User: What is the starting design, and how does it sit on its target?

Target, a clostridial spore coat protein: MANQKQQIAVKNLLSLNDILGAEKLCYEKLEAYIEQAKDKELIALLTDLKQSAQAHYGAVYNYLKSHQQ

Antibody Fv: VH: QVQLVQSGAEVKKPGSSVKVSCKASGGTFSNLLISWVRQAPGQGLEWMGGIFPPFEKINYAQKFQGRVTITADESSAYMELSSLRSEDTAVYYCATPGSYTSYGSFAYWGQGTLVTVSS VL: DIQMTQSPSTLSASVGDRVTITCRASQNISNFLAWYQQKPGKAPNLLIYKASNLHTGVPSRFSGSGSGTEFTLTISSLQPDDLATYYCQQYLQLYTFGQGTKVEVK

Expert: It lies across the target's helices. H: and L: mark heavy and light chain residues, numbered sequentially along each chain; unprefixed residues are the target's. H:Phe55 rests against Lys24, Tyr27 and Tyr57, H:Lys57 pairs with Glu31, and the light chain covers Ala44, Thr47 and Asp48. All structures and binding verdicts here come from computation, not experiment.

User: What comes of H:serine 30 to asparagine, H:phenylalanine 55 to leucine and H:tyrosine 103 to lysine?

Expert: Predicted affinity is essentially unchanged. H:Leu55 keeps the ring's partners, H:Asn30 loses a hydrogen bond to Tyr61, and H:Lys103 trades Gln51 packing for a salt bridge with Asp48. Gains and losses may cancel. The starting design remains the parent, the best so far.

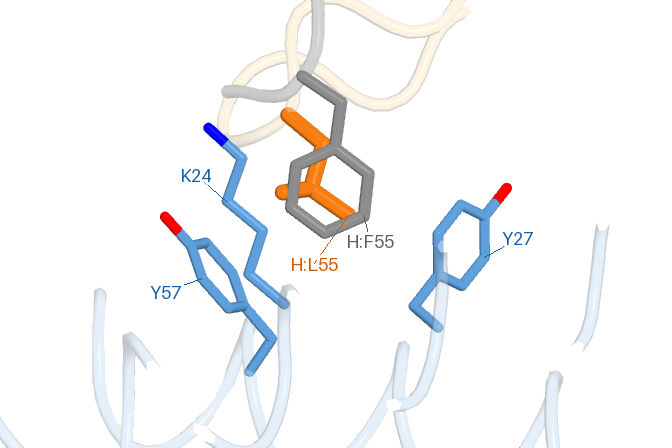
H:phenylalanine 55 to leucine beside Lys24, Tyr27 and Tyr57, with the old side chain gray, the new orange and target residues blue. Here and below, any dashes link polar atoms that lie close in one sampled model; the text counts only contacts that most of the models share.

User: And L:phenylalanine 32 to leucine?

Expert: This mutant is a better predicted binder and becomes the parent. The CDR-L1 ring touched Ala44, Thr47 and Asp48; leucine touches only Asp48, and the H:Glu74 salt bridge with Lys65 disappears. These losses don't explain the gain, though a smaller side chain may fit more easily.

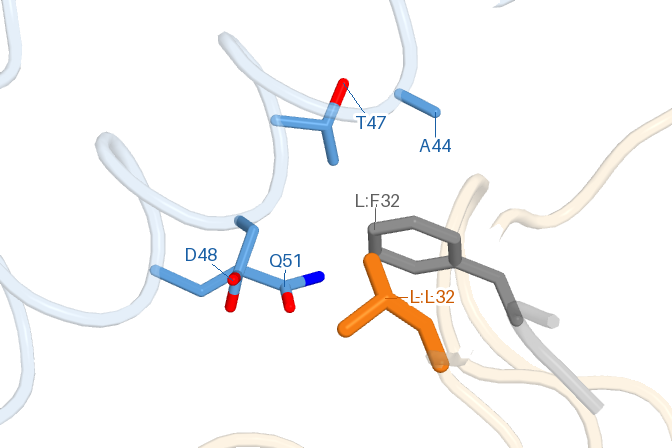
L:phenylalanine 32 to leucine near Ala44, Thr47, Asp48 and Gln51.

User: What about L:serine 30 to tryptophan with L:tyrosine 91 to leucine?

Expert: The pair is expected to reduce affinity sharply. L:Ser30 grazed Ala44, and the L:Tyr91 backbone hydrogen-bonded to Gln51. The mutant cannot be placed reliably; tryptophan may crowd the helix, but neither substitution is isolated.

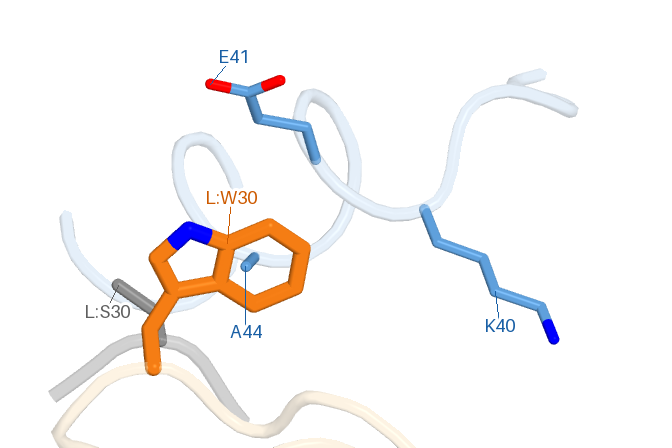
L:serine 30 to tryptophan near Lys40, Glu41 and Ala44.

User: How does H:tyrosine 103 to aspartate fare?

Expert: It is inferior by the score, with no dependable binding geometry. This CDR-H3 tyrosine lay against Gln51, Gln54 and Ala55, hydrogen-bonding to Gln54. Aspartate offers less surface, and nearby Asp48 may repel it.

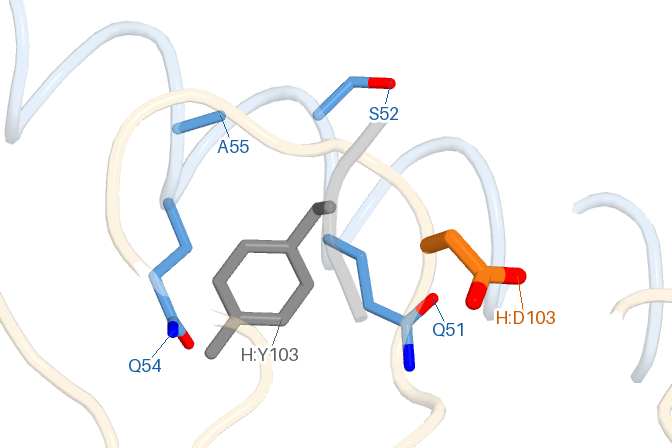
H:tyrosine 103 to aspartate near Gln51, Ser52, Gln54 and Ala55.

User: Take H:lysine 57 to threonine, H:tyrosine 103 to lysine and L:leucine 32 to phenylalanine.

Expert: Predicted affinity decreases steeply, and the placement is uncertain. Threonine cannot form the salt bridge to Glu31, the tyrosine ring is gone, and a favorable substitution is reversed. Any of these could contribute.

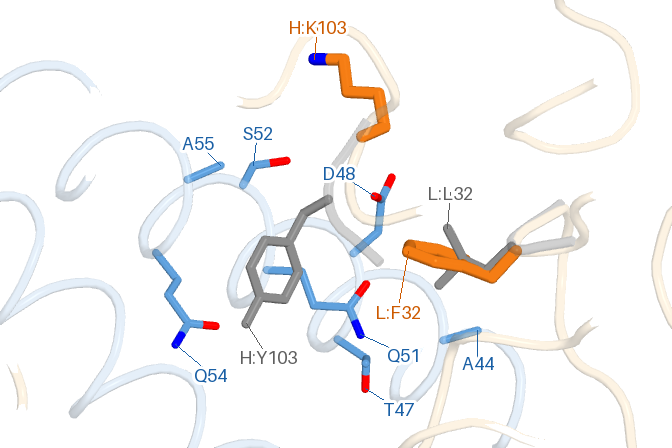
L:leucine 32 to phenylalanine and H:tyrosine 103 to lysine, overlaid on the parent's pose near Asp48, Gln51 and Ala55.

User: What does L:tyrosine 91 to glycine do?

Expert: It is expected to enhance affinity, and it is carried forward. The hydrogen bond to Gln51 survives because it uses the backbone. H:Phe52 gains Gly58, while Asp48 exchanges its L:Lys50 salt bridge for an H:Tyr103 hydrogen bond and L:Leu92 packing. Removing the ring perhaps lets the loops resettle.

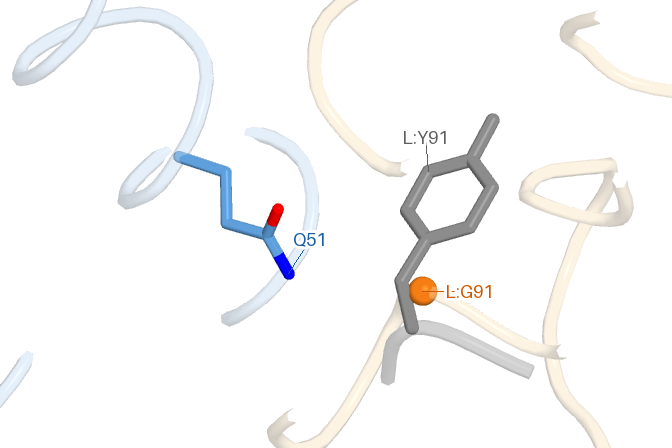
L:tyrosine 91 to glycine beside Gln51.

User: And H:serine 30 to tyrosine with L:asparagine 28 to valine?

Expert: The mutant is superior by the score and takes over as parent. H:Ser30 met Ala59, partly through a backbone hydrogen bond; tyrosine rests on Ala55 instead. L:Val28 still brushes Ala44 but leaves Glu41. Nonpolar surface may suit these alanines, though the credit cannot be divided.

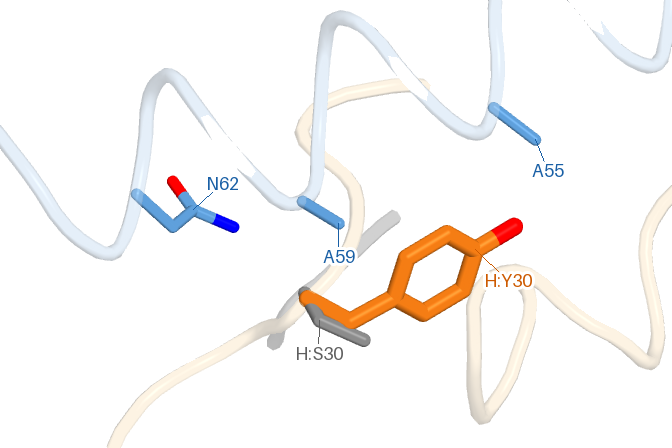
H:serine 30 to tyrosine near Ala55, Ala59 and Asn62.

User: What about H:asparagine 31 to serine?

Expert: This is expected to be a much weaker binder. Either residue only skims Asn62, so local contacts don't explain it. Elsewhere, L:Gln27 gains a hydrogen bond to Lys40, but H:Tyr103 and L:Ser30 lose theirs to Asp48, suggesting a wider shift.

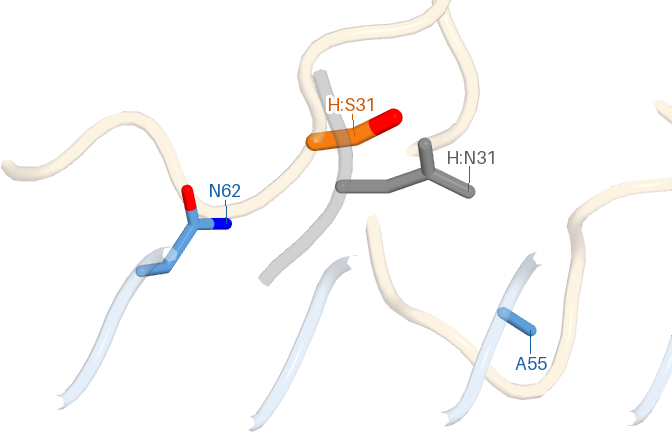
H:asparagine 31 to serine near Ala55 and Asn62.

User: And H:leucine 32 to methionine?

Expert: Predicted affinity holds about level, so the parent stays. Leucine leaned on Tyr61, whereas methionine just reaches Asn62; that packing seems dispensable.

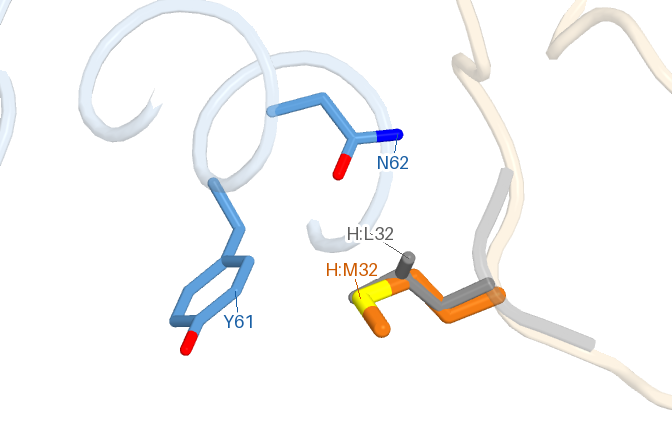
H:leucine 32 to methionine near Tyr61 and Asn62.

User: How about L:leucine 92 to tryptophan?

Expert: It is a far poorer predicted binder, lacking a trustworthy pose. This CDR-L3 leucine nestled against Ala44, Thr47 and Asp48, its backbone bonded to Gln51. The indole is probably too bulky there.

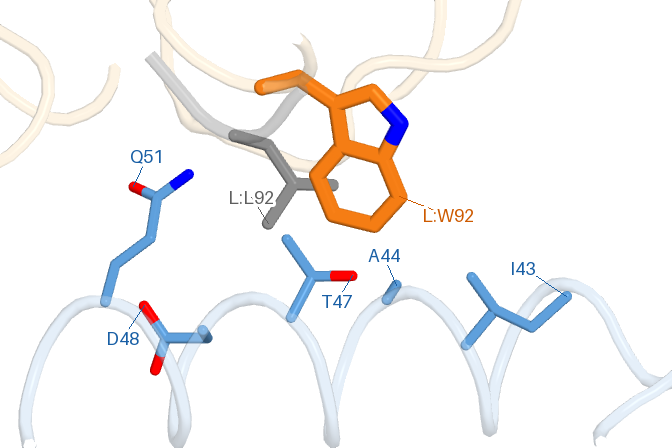
L:leucine 92 to tryptophan near Ala44, Thr47, Asp48 and Gln51.

User: Consider H:asparagine 31 to serine, H:leucine 33 to valine and H:isoleucine 58 to threonine.

Expert: Predicted affinity increases, making this the parent. H:Ser31 now sits against Gly58, as does H:Tyr100, and L:Tyr95 gains a hydrogen bond to Gln51. H:Val33 grazes Gln54 as leucine did, and neither residue at H:58 makes steady contact. The serine alone was unfavorable, so its effect apparently depends on its companions.

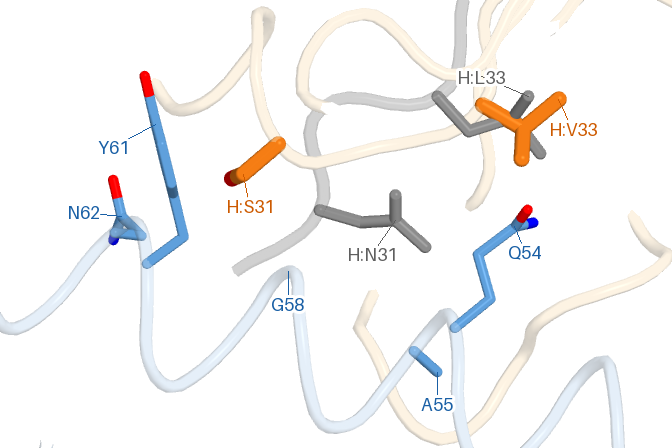
H:asparagine 31 to serine and H:leucine 33 to valine near Gln54, Gly58 and Asn62.

User: What of H:lysine 57 to phenylalanine, L:valine 28 to asparagine and L:leucine 92 to isoleucine?

Expert: By the score, it is markedly inferior. H:Phe57 gives up the Glu31 salt bridge for glancing contacts, L:Ile92 misses Asp48, and L:Asn28 keeps Ala44. The hydrogen bonds from L:Ser30 to Asp48 and L:Tyr95 to Gln51 also go. The lost charge is one plausible cause.

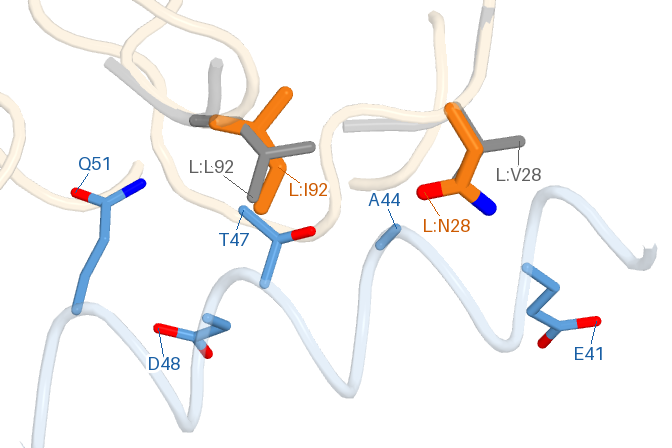
L:leucine 92 to isoleucine and L:valine 28 to asparagine near Ala44, Thr47 and Asp48.

User: And H:phenylalanine 55 to tyrosine with L:leucine 32 to histidine?

Expert: Together they are expected to reduce affinity greatly. H:Tyr55 keeps the same partners. L:His32 adds a hydrogen bond to Asp48, but H:Tyr103 and L:Ser30 lose theirs, and L:Tyr95 releases Gln51. Histidine may disrupt this network, although the added hydroxyl could also matter.

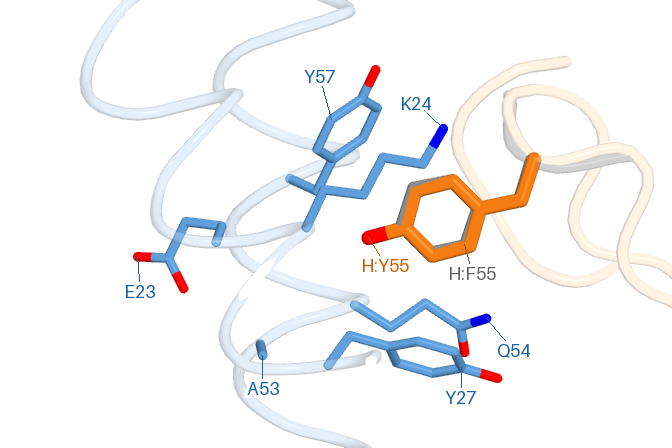
H:phenylalanine 55 to tyrosine beside Lys24, Tyr27 and Tyr57.

User: What about H:tyrosine 103 to arginine with L:leucine 32 to phenylalanine?

Expert: The mutant is expected to be a far weaker binder. Arginine forms a salt bridge with Asp48 and hydrogen-bonds to Ser52 but leaves Ala55, while L:Phe32 adds Gln51 contact. L:Ser30 and L:Tyr95 again lose their hydrogen bonds, possibly through crowding.

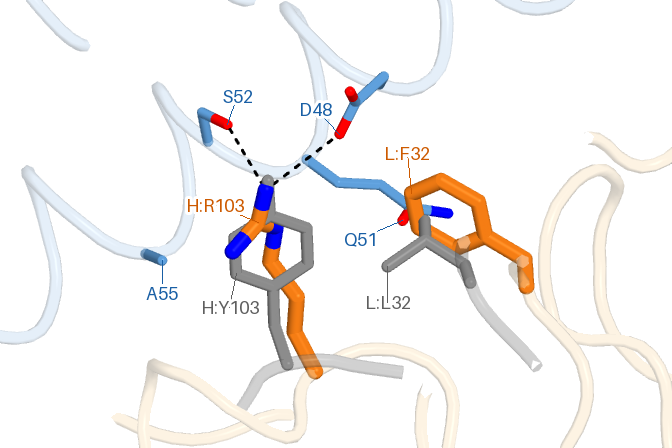
H:tyrosine 103 to arginine and L:leucine 32 to phenylalanine near Asp48, Gln51, Ser52 and Ala55.

User: And H:phenylalanine 52 to asparagine?

Expert: Predicted affinity decreases substantially. The CDR-H2 ring covered Gln54, Tyr57 and Gly58; asparagine reaches only Gln54, with a hydrogen bond. H:Pro54 also leaves Tyr61, and H:Tyr100 leaves Gly58. One polar bond seemingly cannot replace that broad packing.

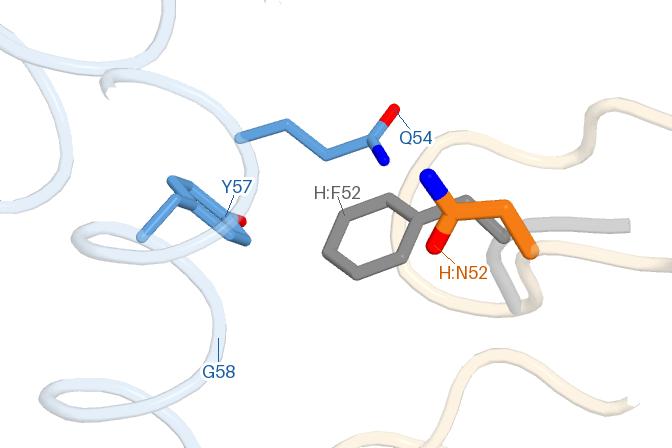
H:phenylalanine 52 to asparagine near Gln54, Tyr57 and Gly58.

User: Which design comes out best?

Expert: The current parent, a far better predicted binder than the start, with a confidently modelled interface. It carries H:Tyr30, H:Ser31, H:Val33, H:Thr58, L:Val28, L:Leu32 and L:Gly91.

Its sequence: VH: QVQLVQSGAEVKKPGSSVKVSCKASGGTFYSLVISWVRQAPGQGLEWMGGIFPPFEKTNYAQKFQGRVTITADESSAYMELSSLRSEDTAVYYCATPGSYTSYGSFAYWGQGTLVTVSS VL: DIQMTQSPSTLSASVGDRVTITCRASQVISNLLAWYQQKPGKAPNLLIYKASNLHTGVPSRFSGSGSGTEFTLTISSLQPDDLATYYCQQGLQLYTFGQGTKVEVK

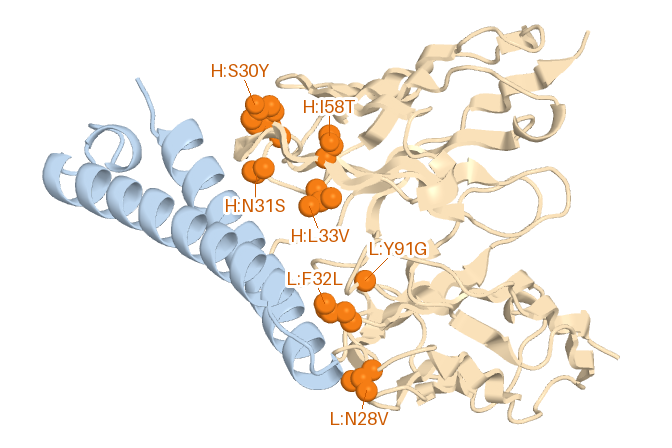
The final complex, target pale blue and binder pale orange, with side chains that differ from the start as orange spheres.

User: What does this target want from a binder?

Expert: The predictions favor an aromatic ring at H:52 over Tyr57 and Gly58, a hydrophobic H:55 against Lys24, Tyr27 and Tyr57, and probably lysine at H:57 for Glu31. Around Asp48 and Gln51, they favor leucines at L:32 and L:92, glycine at L:91, and hydrogen bonds from H:Tyr103, L:Ser30 and L:Tyr95. They disfavor aspartate at H:103, asparagine at H:52, tryptophan at L:92, serine at H:31 without its companion substitutions, and new contacts that come at the expense of that hydrogen-bond network.